The site on this PilZ domain-containing protein posed a problem of mixed chemistry. Its strands and loops placed greasy side chains beside charged ones and open backbone groups, so a helical minibinder had to cover nonpolar surface without leaving polar groups unpaired.

Target sequence: MGPCQYGTLKTISRGGMRFNDSFVSRELKFSLGIEKPSGRLYVSFPVSNSMVDYEEYYEIDQASFDLFHRDLDAAEAFVTECRRRERDDLLIVQPGTNRGTAI

Starting binder sequence: EIELMKEMLERVSDVTREFLIATIEFLEALEAGDLKKAKKLAKEMKDVLKEAEEEEEYEPWKMKRNVEIMRKMYKEAKKLV

Predicted complex (target, then binder):
Amino acid sequence: MGPCQYGTLKTISRGGMRFNDSFVSRELKFSLGIEKPSGRLYVSFPVSNSMVDYEEYYEIDQASFDLFHRDLDAAEAFVTECRRRERDDLLIVQPGTNRGTAI
Amino acid sequence: EIELMKEMLERVSDVTREFLIATIEFLEALEAGDLKKAKKLAKEMKDVLKEAEEEEEYEPWKMKRNVEIMRKMYKEAKKLV
Repeated sequence: MGPCQYGTLKTISRGGMRFNDSFVSRELKFSLGIEKPSGRLYVSFPVSNSMVDYEEYYEIDQASFDLFHRDLDAAEAFVTECRRRERDDLLIVQPGTNRGTAI
Repeated sequence: EIELMKEMLERVSDVTREFLIATIEFLEALEAGDLKKAKKLAKEMKDVLKEAEEEEEYEPWKMKRNVEIMRKMYKEAKKLV
């Protein structure tokens, strides 16, 4: 268990958020945001496994980030590919042993 | 169960992470026989659950099932202390 990632567990939760949504589409069930401190831009959506719901985060470039804010059809097309597990090469957080299914 | 919760800490939202951390520490306190610490951690689980319920109001589509799960976990923790 690494001290920086799970150091004093309460300290990390107070130190700031790794994933910071800048836009949320409740109708299409996805978010756009910025990972800190890396500055990586992402699309995310909830997934569900046997224990909890969490989010999968897919890295996107600046052009896609800007496009998806103004063109929800383009965002939806990309998110649909991610939900089908067709963009796993873009995952910021690897899926782990009990990968959730898109909600 | 504790190991799966630890694996999820890097994947879940901040409030869910806080809840899972309190739950892990609660279970570890029970294993150590430290009932006073376990009671304190159950209270912390309740406080984090309240925060999660507030977040659910803003993002119900993301938080509803996790709040339900937290309620069940807290209910079970209460029975043990």

All structures and effects on binding described here were computed, and none was measured. Each mutant was built on and compared with the template, meaning the best design up to that point. Mutations always refer to the binder.

Arg65Lys underperformed the starting design in silico. In helix 4, arginine had formed a salt bridge with target Asp53 and hydrogen bonds to target Ser48 and the Asn49 backbone. Lysine kept the Asp53 and Ser48 interactions but lost Asn49. Preserving the charge was evidently not enough, perhaps because nothing made up for the missing bond.

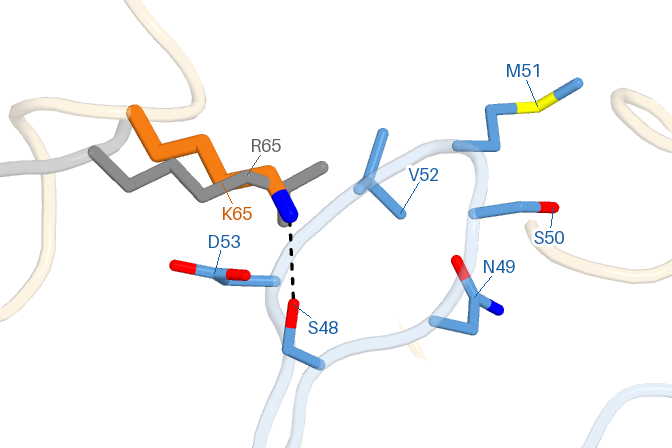
Arg65Lys near target Ser48, Asn49 and Asp53, with the old side chain gray, the new one orange and the target's residues blue. Throughout, dashed lines are the polar contacts of just the one model drawn; the text goes by what most predictions agree on, which may be fewer bonds.

Lys6Met/Asn66Tyr was a much poorer predicted binder and could not be placed reliably on the target. Lys6 in helix 1 had lacked a lasting partner, whereas Asn66 in helix 4 had lain against target Asp53 and hydrogen-bonded to its backbone. A bulky tyrosine may not have fitted there, but the two mutations were not separated.

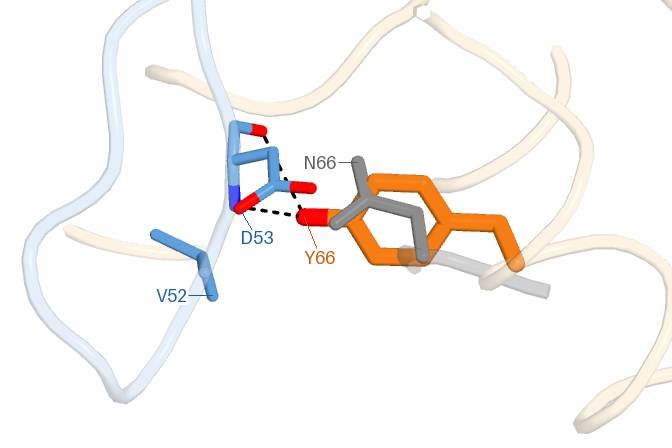
Asn66Tyr beside target Val52 and Asp53.

Glu25Gln made no appreciable difference in silico. The helix 2 glutamate had only grazed target Lys10, and glutamine found no regular partner, so the charge appeared to contribute little in this pose.

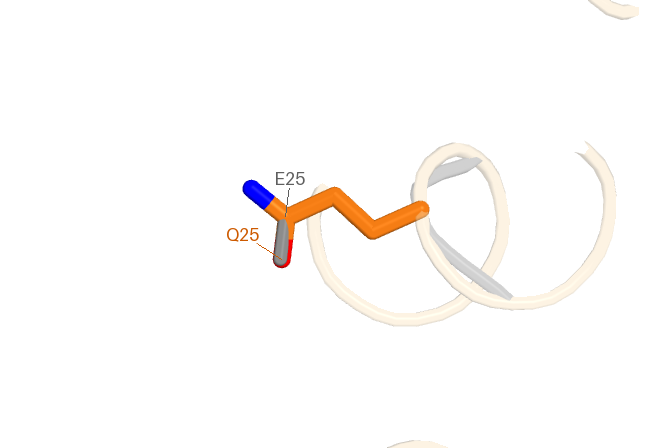
Glu25Gln, with the old binder overlaid on the new pose and no target residue near enough to draw.

Asp14Glu/Tyr58Glu was comparable to the template as a predicted binder. Asp14 in helix 2 had brushed target Gly16 and Met17, and the backbone of Tyr58 in helix 3 had hydrogen-bonded to target Arg26. The binder moved and neither glutamate engaged the target, which suggested that the old contacts were dispensable.

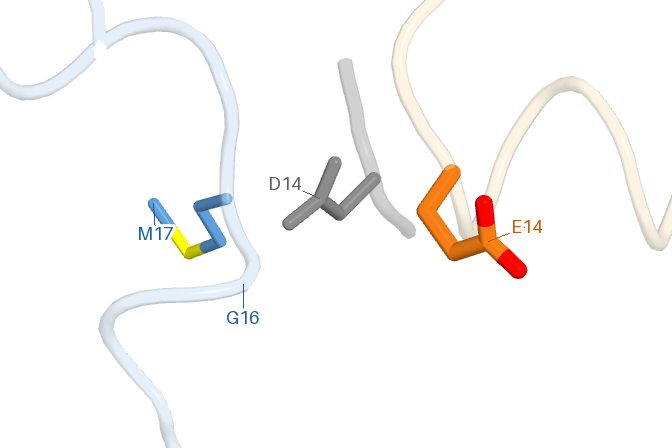
Asp14Glu with target Gly16 and Met17.

Trp61Lys underperformed in silico. The helix 4 tryptophan had rested against target Val24, Arg26, Lys29, Phe30 and Pro46. Lysine held none of these, the binder repositioned, and its Arg65 lost the bond to the target Asn49 backbone. A broad ring probably suited this patch of nonpolar groups and long basic side chains better than another flexible cation.

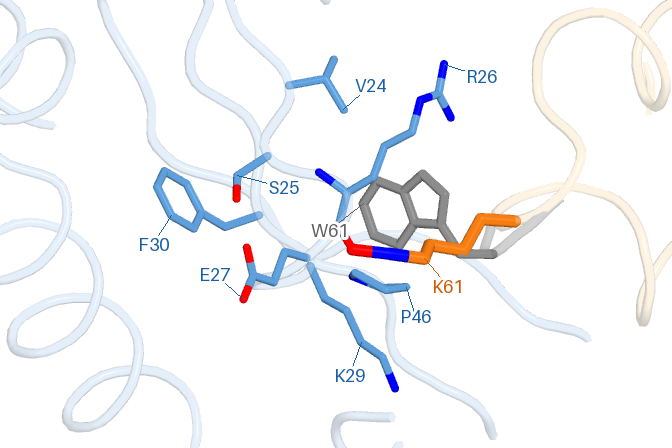
Trp61Lys among target Val24, Arg26, Lys29, Phe30 and Pro46.

With Asp14Leu, predicted binding was essentially unchanged. Leucine reached target Ser13 in place of aspartate's glancing contacts, while binder Glu7 stopped leaning on target Thr97. A greasy side chain brought no net benefit at this polar spot.

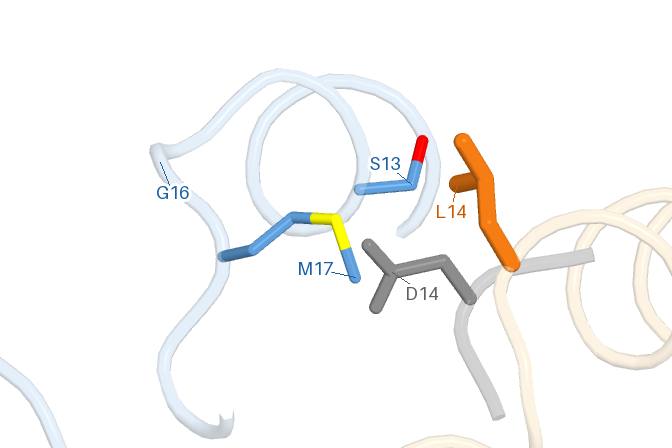
Asp14Leu near target Ser13, Gly16 and Met17.

Ile21Gln performed on a par with the template in silico. Isoleucine in helix 2 had touched target Leu9, whereas glutamine made no persistent contact and the binder settled differently. That hydrophobic contact seemed to carry little weight, and the starting design remained the template.

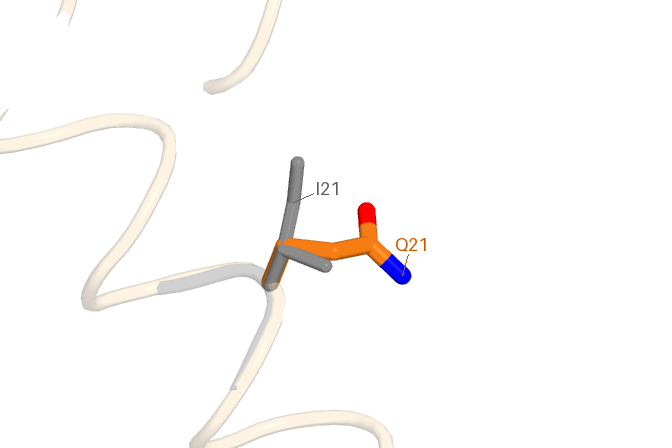
Ile21Gln, with the old binder superimposed on the new pose and no target residue within drawing range.

Arg65His outperformed the template in silico and replaced it. Histidine gave up arginine's salt bridge and its bonds to target Ser48 and Asn49, instead hydrogen-bonding to target Asp53 and lying against both Asp53 and Ile103. In the adjusted pose, binder Thr16 and Leu20 met target Val52, and the binder Asn66 backbone bonded to target Asp53. Given the lysine result, the compact ring may have helped by allowing a different fit that more than repaid the lost bonds.

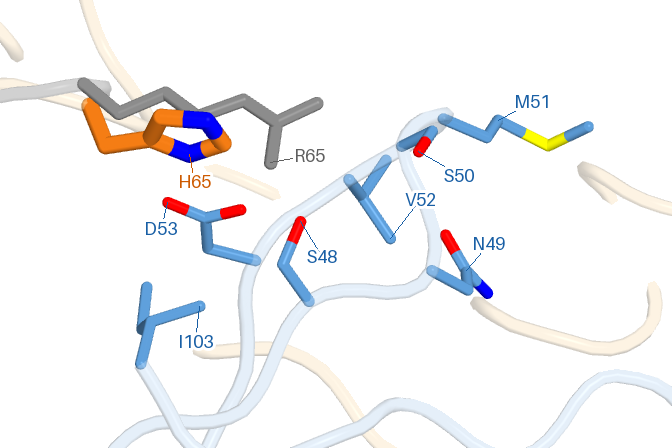
Arg65His with target Ser48, Asn49, Asp53 and Ile103.

Arg17Gly/Met73Trp was a better predicted binder, and both mutations were carried forward. Position 17 in helix 2 had no stable partner before or after. In helix 4, Met73 had only skimmed target Met51, but tryptophan hydrogen-bonded to its backbone, presumably through the indole NH. Binder Ile69 gained target Ser50, while binder Leu4 lost target Met51 and binder Thr16 and Leu20 lost target Val52. The new bond was a plausible cause, although an effect of the glycine could not be excluded.

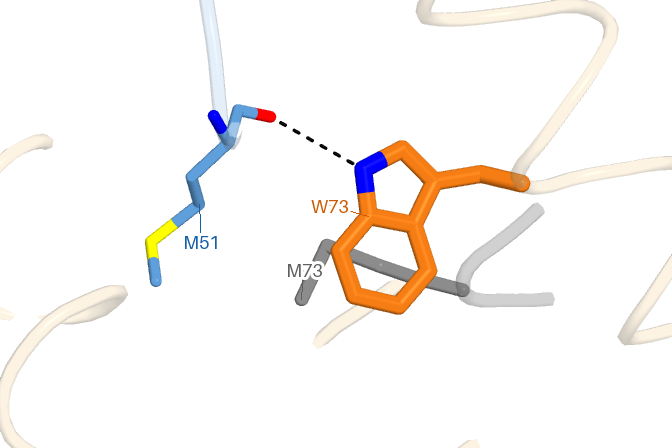
Met73Trp beside target Met51.

Arg11Gln neither outperformed nor underperformed the template in silico and was not retained. Despite a change in pose, glutamine reproduced the helix 1 arginine's contact with target Tyr54 and its hydrogen bond to the target Gln94 backbone. The positive charge therefore appeared unnecessary.

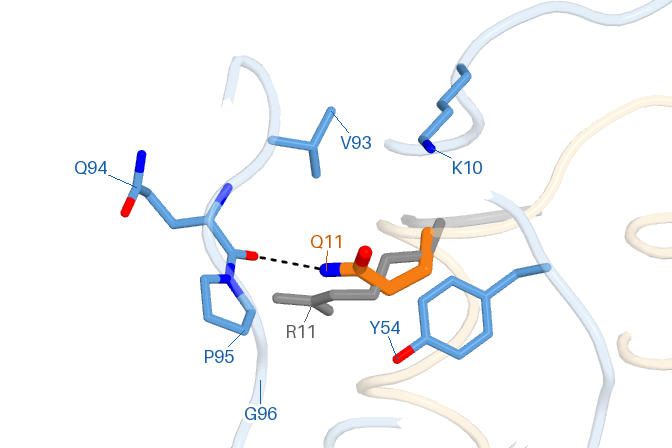
Arg11Gln near target Tyr54 and Gln94.

Arg11Val was a poorer predicted binder. Valine still touched target Tyr54, but the bond to target Gln94 disappeared and the binder moved. Together with the glutamine result, this pointed to a need for a side chain that could reach the target backbone and donate a hydrogen bond.

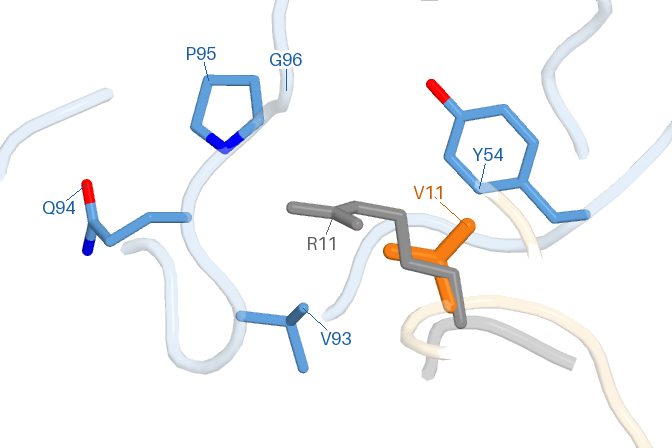
Arg11Val near target Tyr54 and Gln94.

Ile24Met outperformed the template in silico and was adopted. The helix 2 residue exchanged target Leu9 for target Tyr6 as the binder reoriented. Binder Ile2 and Lys6 also reached that tyrosine, and binder Leu4 regained target Met51. The longer, unbranched methionine may have accommodated the aromatic ring and let helices 1 and 2 close around it.

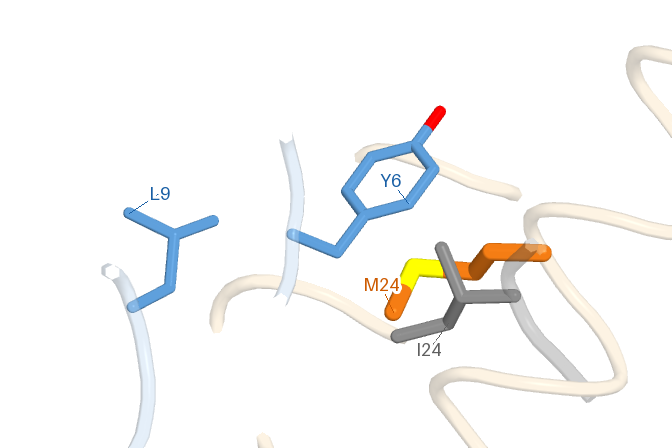
Ile24Met with target Tyr6 and Leu9.

Met8His underperformed by a wide margin in silico. Like methionine, histidine in helix 1 lay against target Val52 and Tyr54, and it added hydrogen bonds to target Asn49 and the Asn98 backbone. However, binder Thr16 lost a contact it had recovered with target Val52, binder Glu18 lost target Ile12, and binder Asn66 lost its bond to the target Asp53 backbone. A rigid polar ring at this hydrophobic position probably disturbed the surrounding fit more than its new bonds were worth.

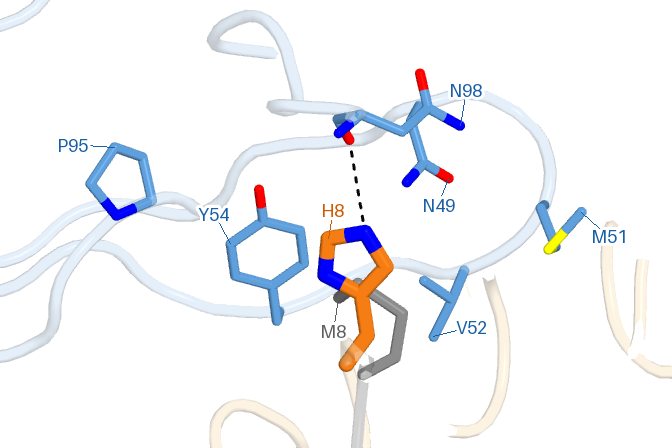
Met8His among target Asn49, Val52, Tyr54 and Asn98.

Asp14Glu, now made alone, gave a poorer predicted binder. In this template, aspartate formed a salt bridge with target Lys10 and touched target Ile12. Glutamate did neither, binder Leu9 lost its hold on target Lys10, and binder Ile2 left target Tyr6. The earlier tolerance at position 14 had come when it was scarcely engaged; once it was paired, an extra methylene apparently misplaced the charge.

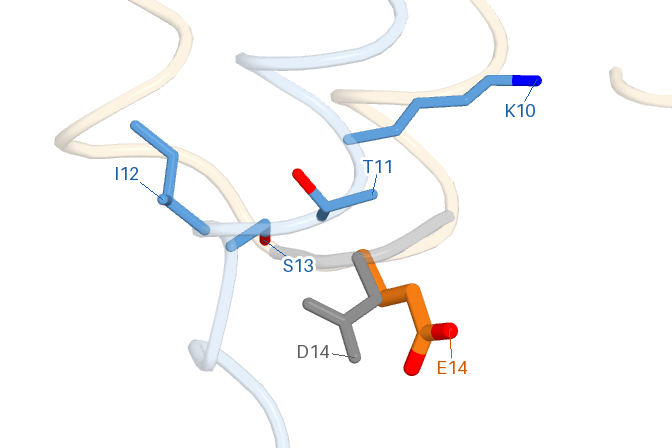
Asp14Glu near target Lys10 and Ile12.

For Met5Phe, the outcome was a much poorer predicted binder. Methionine in helix 1 had contacted target Met51, whereas phenylalanine lay against target Tyr6 and Leu9. Binder Ile2 and Lys6 lost Tyr6, and binder Leu4 lost Met51. New contacts from binder Met8 to target Met51 and binder Lys62 to target Ser31 did not compensate. The stiff ring seemed to disrupt the seating of helix 1.

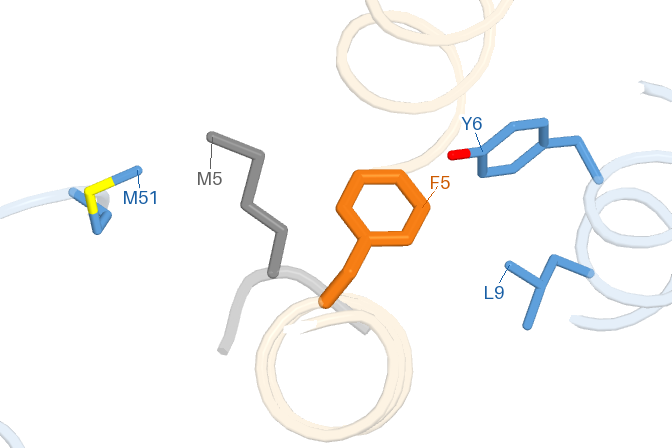
Met5Phe with target Tyr6, Leu9 and Met51.

Trp73Phe heavily underperformed in silico. Phenylalanine, which has no ring NH, lost the bond to the target Met51 backbone and made only marginal contact there. Binder Ile69 gained Met51 and binder Lys62 bonded to target Ser31, but binder Met5 and Ile2 lost Met51 and Tyr6, respectively. This single mutation showed that tryptophan mattered in the template, probably for its donor group and perhaps for its size.

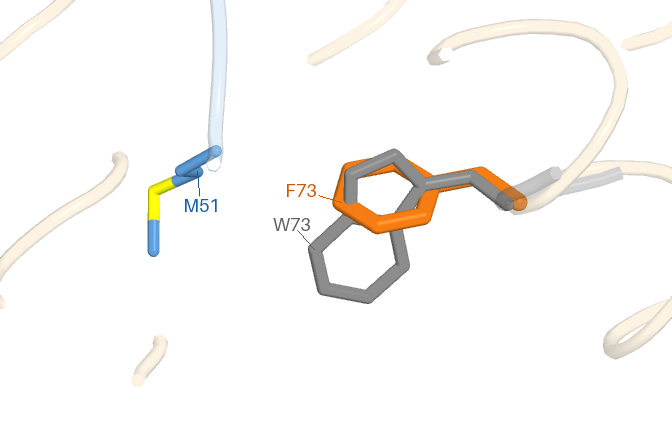
Trp73Phe beside target Met51.

Leu9Val was a far poorer predicted binder. The helix 1 leucine had lain against target Leu9 and Lys10, with its backbone hydrogen-bonded to Lys10. Valine kept only the nonpolar contact with Lys10. Binder Ile2, Glu18 and Trp61 also lost target Tyr6, Ile12 and Phe30, respectively, despite gains at binder Lys62 and Trp73. Shorter reach and a β-branch unfavorable in helices may both have contributed.

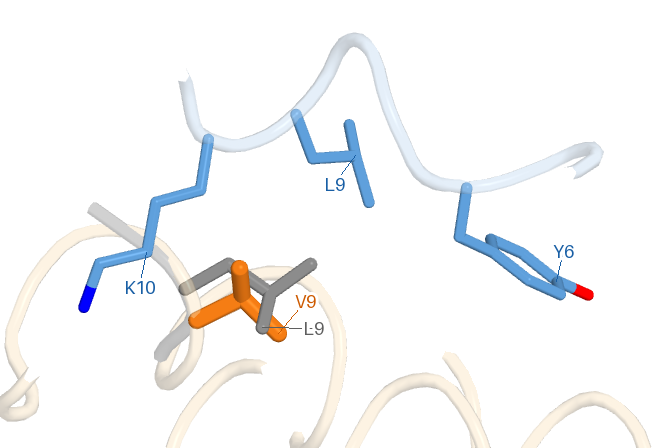
Leu9Val near target Tyr6, Leu9 and Lys10.

Met5Phe/Lys62Arg underperformed greatly in silico. Arginine in helix 4 kept lysine's salt bridges to target Asp21 and Glu55 and added a hydrogen bond to target Ser31. Phenylalanine lost target Met51 without finding another partner, and in the altered pose binder Ile2 and Lys6 left target Tyr6. Met5Phe alone had caused a large decline, so it was the likelier cause; arginine's own effect remained unresolved.

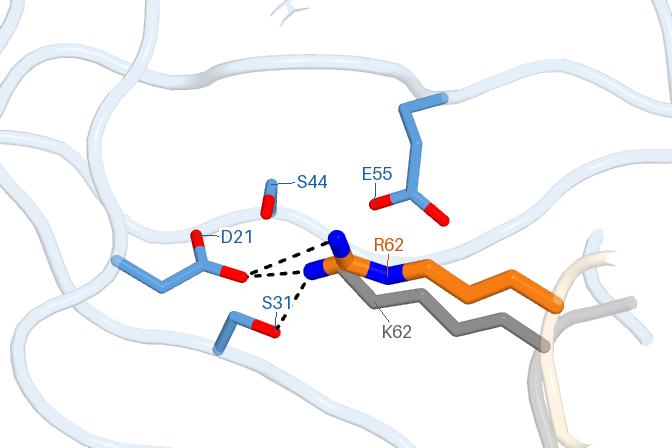
Lys62Arg with target Asp21, Ser31 and Glu55.

Val12Gln yielded a much poorer predicted binder, with no dependable placement on the target. Valine, in the loop between helices 1 and 2, had nestled against target Lys10 and Val52 while its backbone bonded to Lys10. A longer, polar side chain presumably did not suit that space, although no modelled contacts could confirm this.

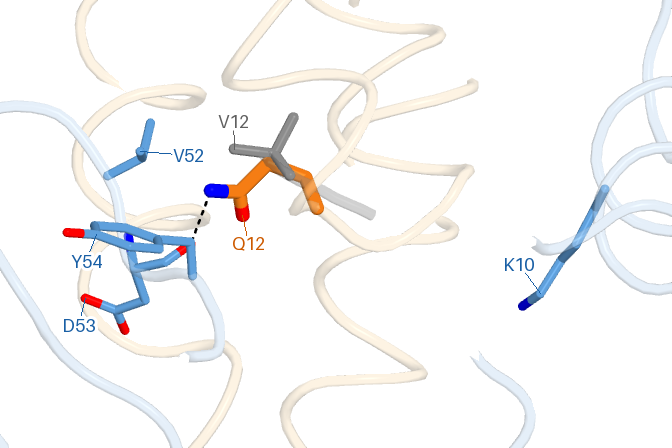
Val12Gln near target Lys10 and Val52.

The best design overall was Arg17Gly/Ile24Met/Arg65His/Met73Trp. It was a far better predicted binder than the starting design, and its interface was modelled with confidence.

Final binder sequence: EIELMKEMLERVSDVTGEFLIATMEFLEALEAGDLKKAKKLAKEMKDVLKEAEEEEEYEPWKMKHNVEIMRKWYKEAKKLV

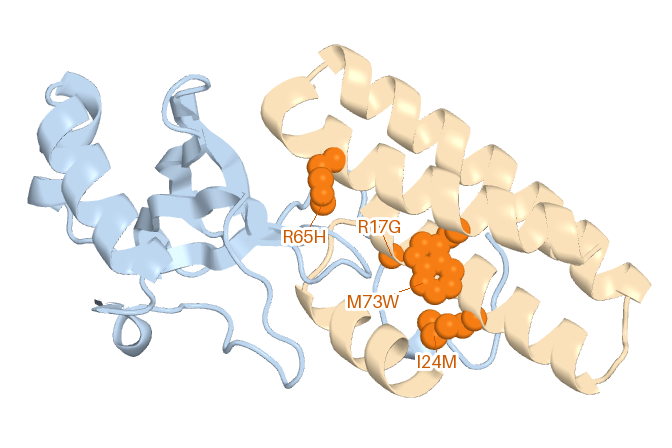
The final complex, with the target pale blue, the binder pale orange and side chains differing from the start shown as orange spheres.

Overall, the predictions favored well-fitted nonpolar side chains in and just after helix 1: flexible methionines at binder positions 5 and 8 against target Met51, Val52 and Tyr54, leucine at 9 against target Leu9 and Lys10, and a compact valine at 12. In helix 2, they favored a short acid at 14 for target Lys10 and methionine at 24 for target Tyr6. Position 11 called for a long hydrogen-bond donor, charged or neutral, toward the target Gln94 backbone.

In helix 4, the predictions favored tryptophan at 61 on the patch around target Phe30, histidine at 65 against target Asp53 and Ile103, and tryptophan at 73 for the target Met51 backbone. Binder Lys62 paired with target Asp21 and Glu55, and binder Asn66 with target Asp53, though neither was varied alone. The changes to avoid, on these predictions, were rings at 5 or 8, valine at 9 or 11, glutamine at 12, a longer acid at 14 once it was paired, lysine at 61 or 65, and phenylalanine at 73.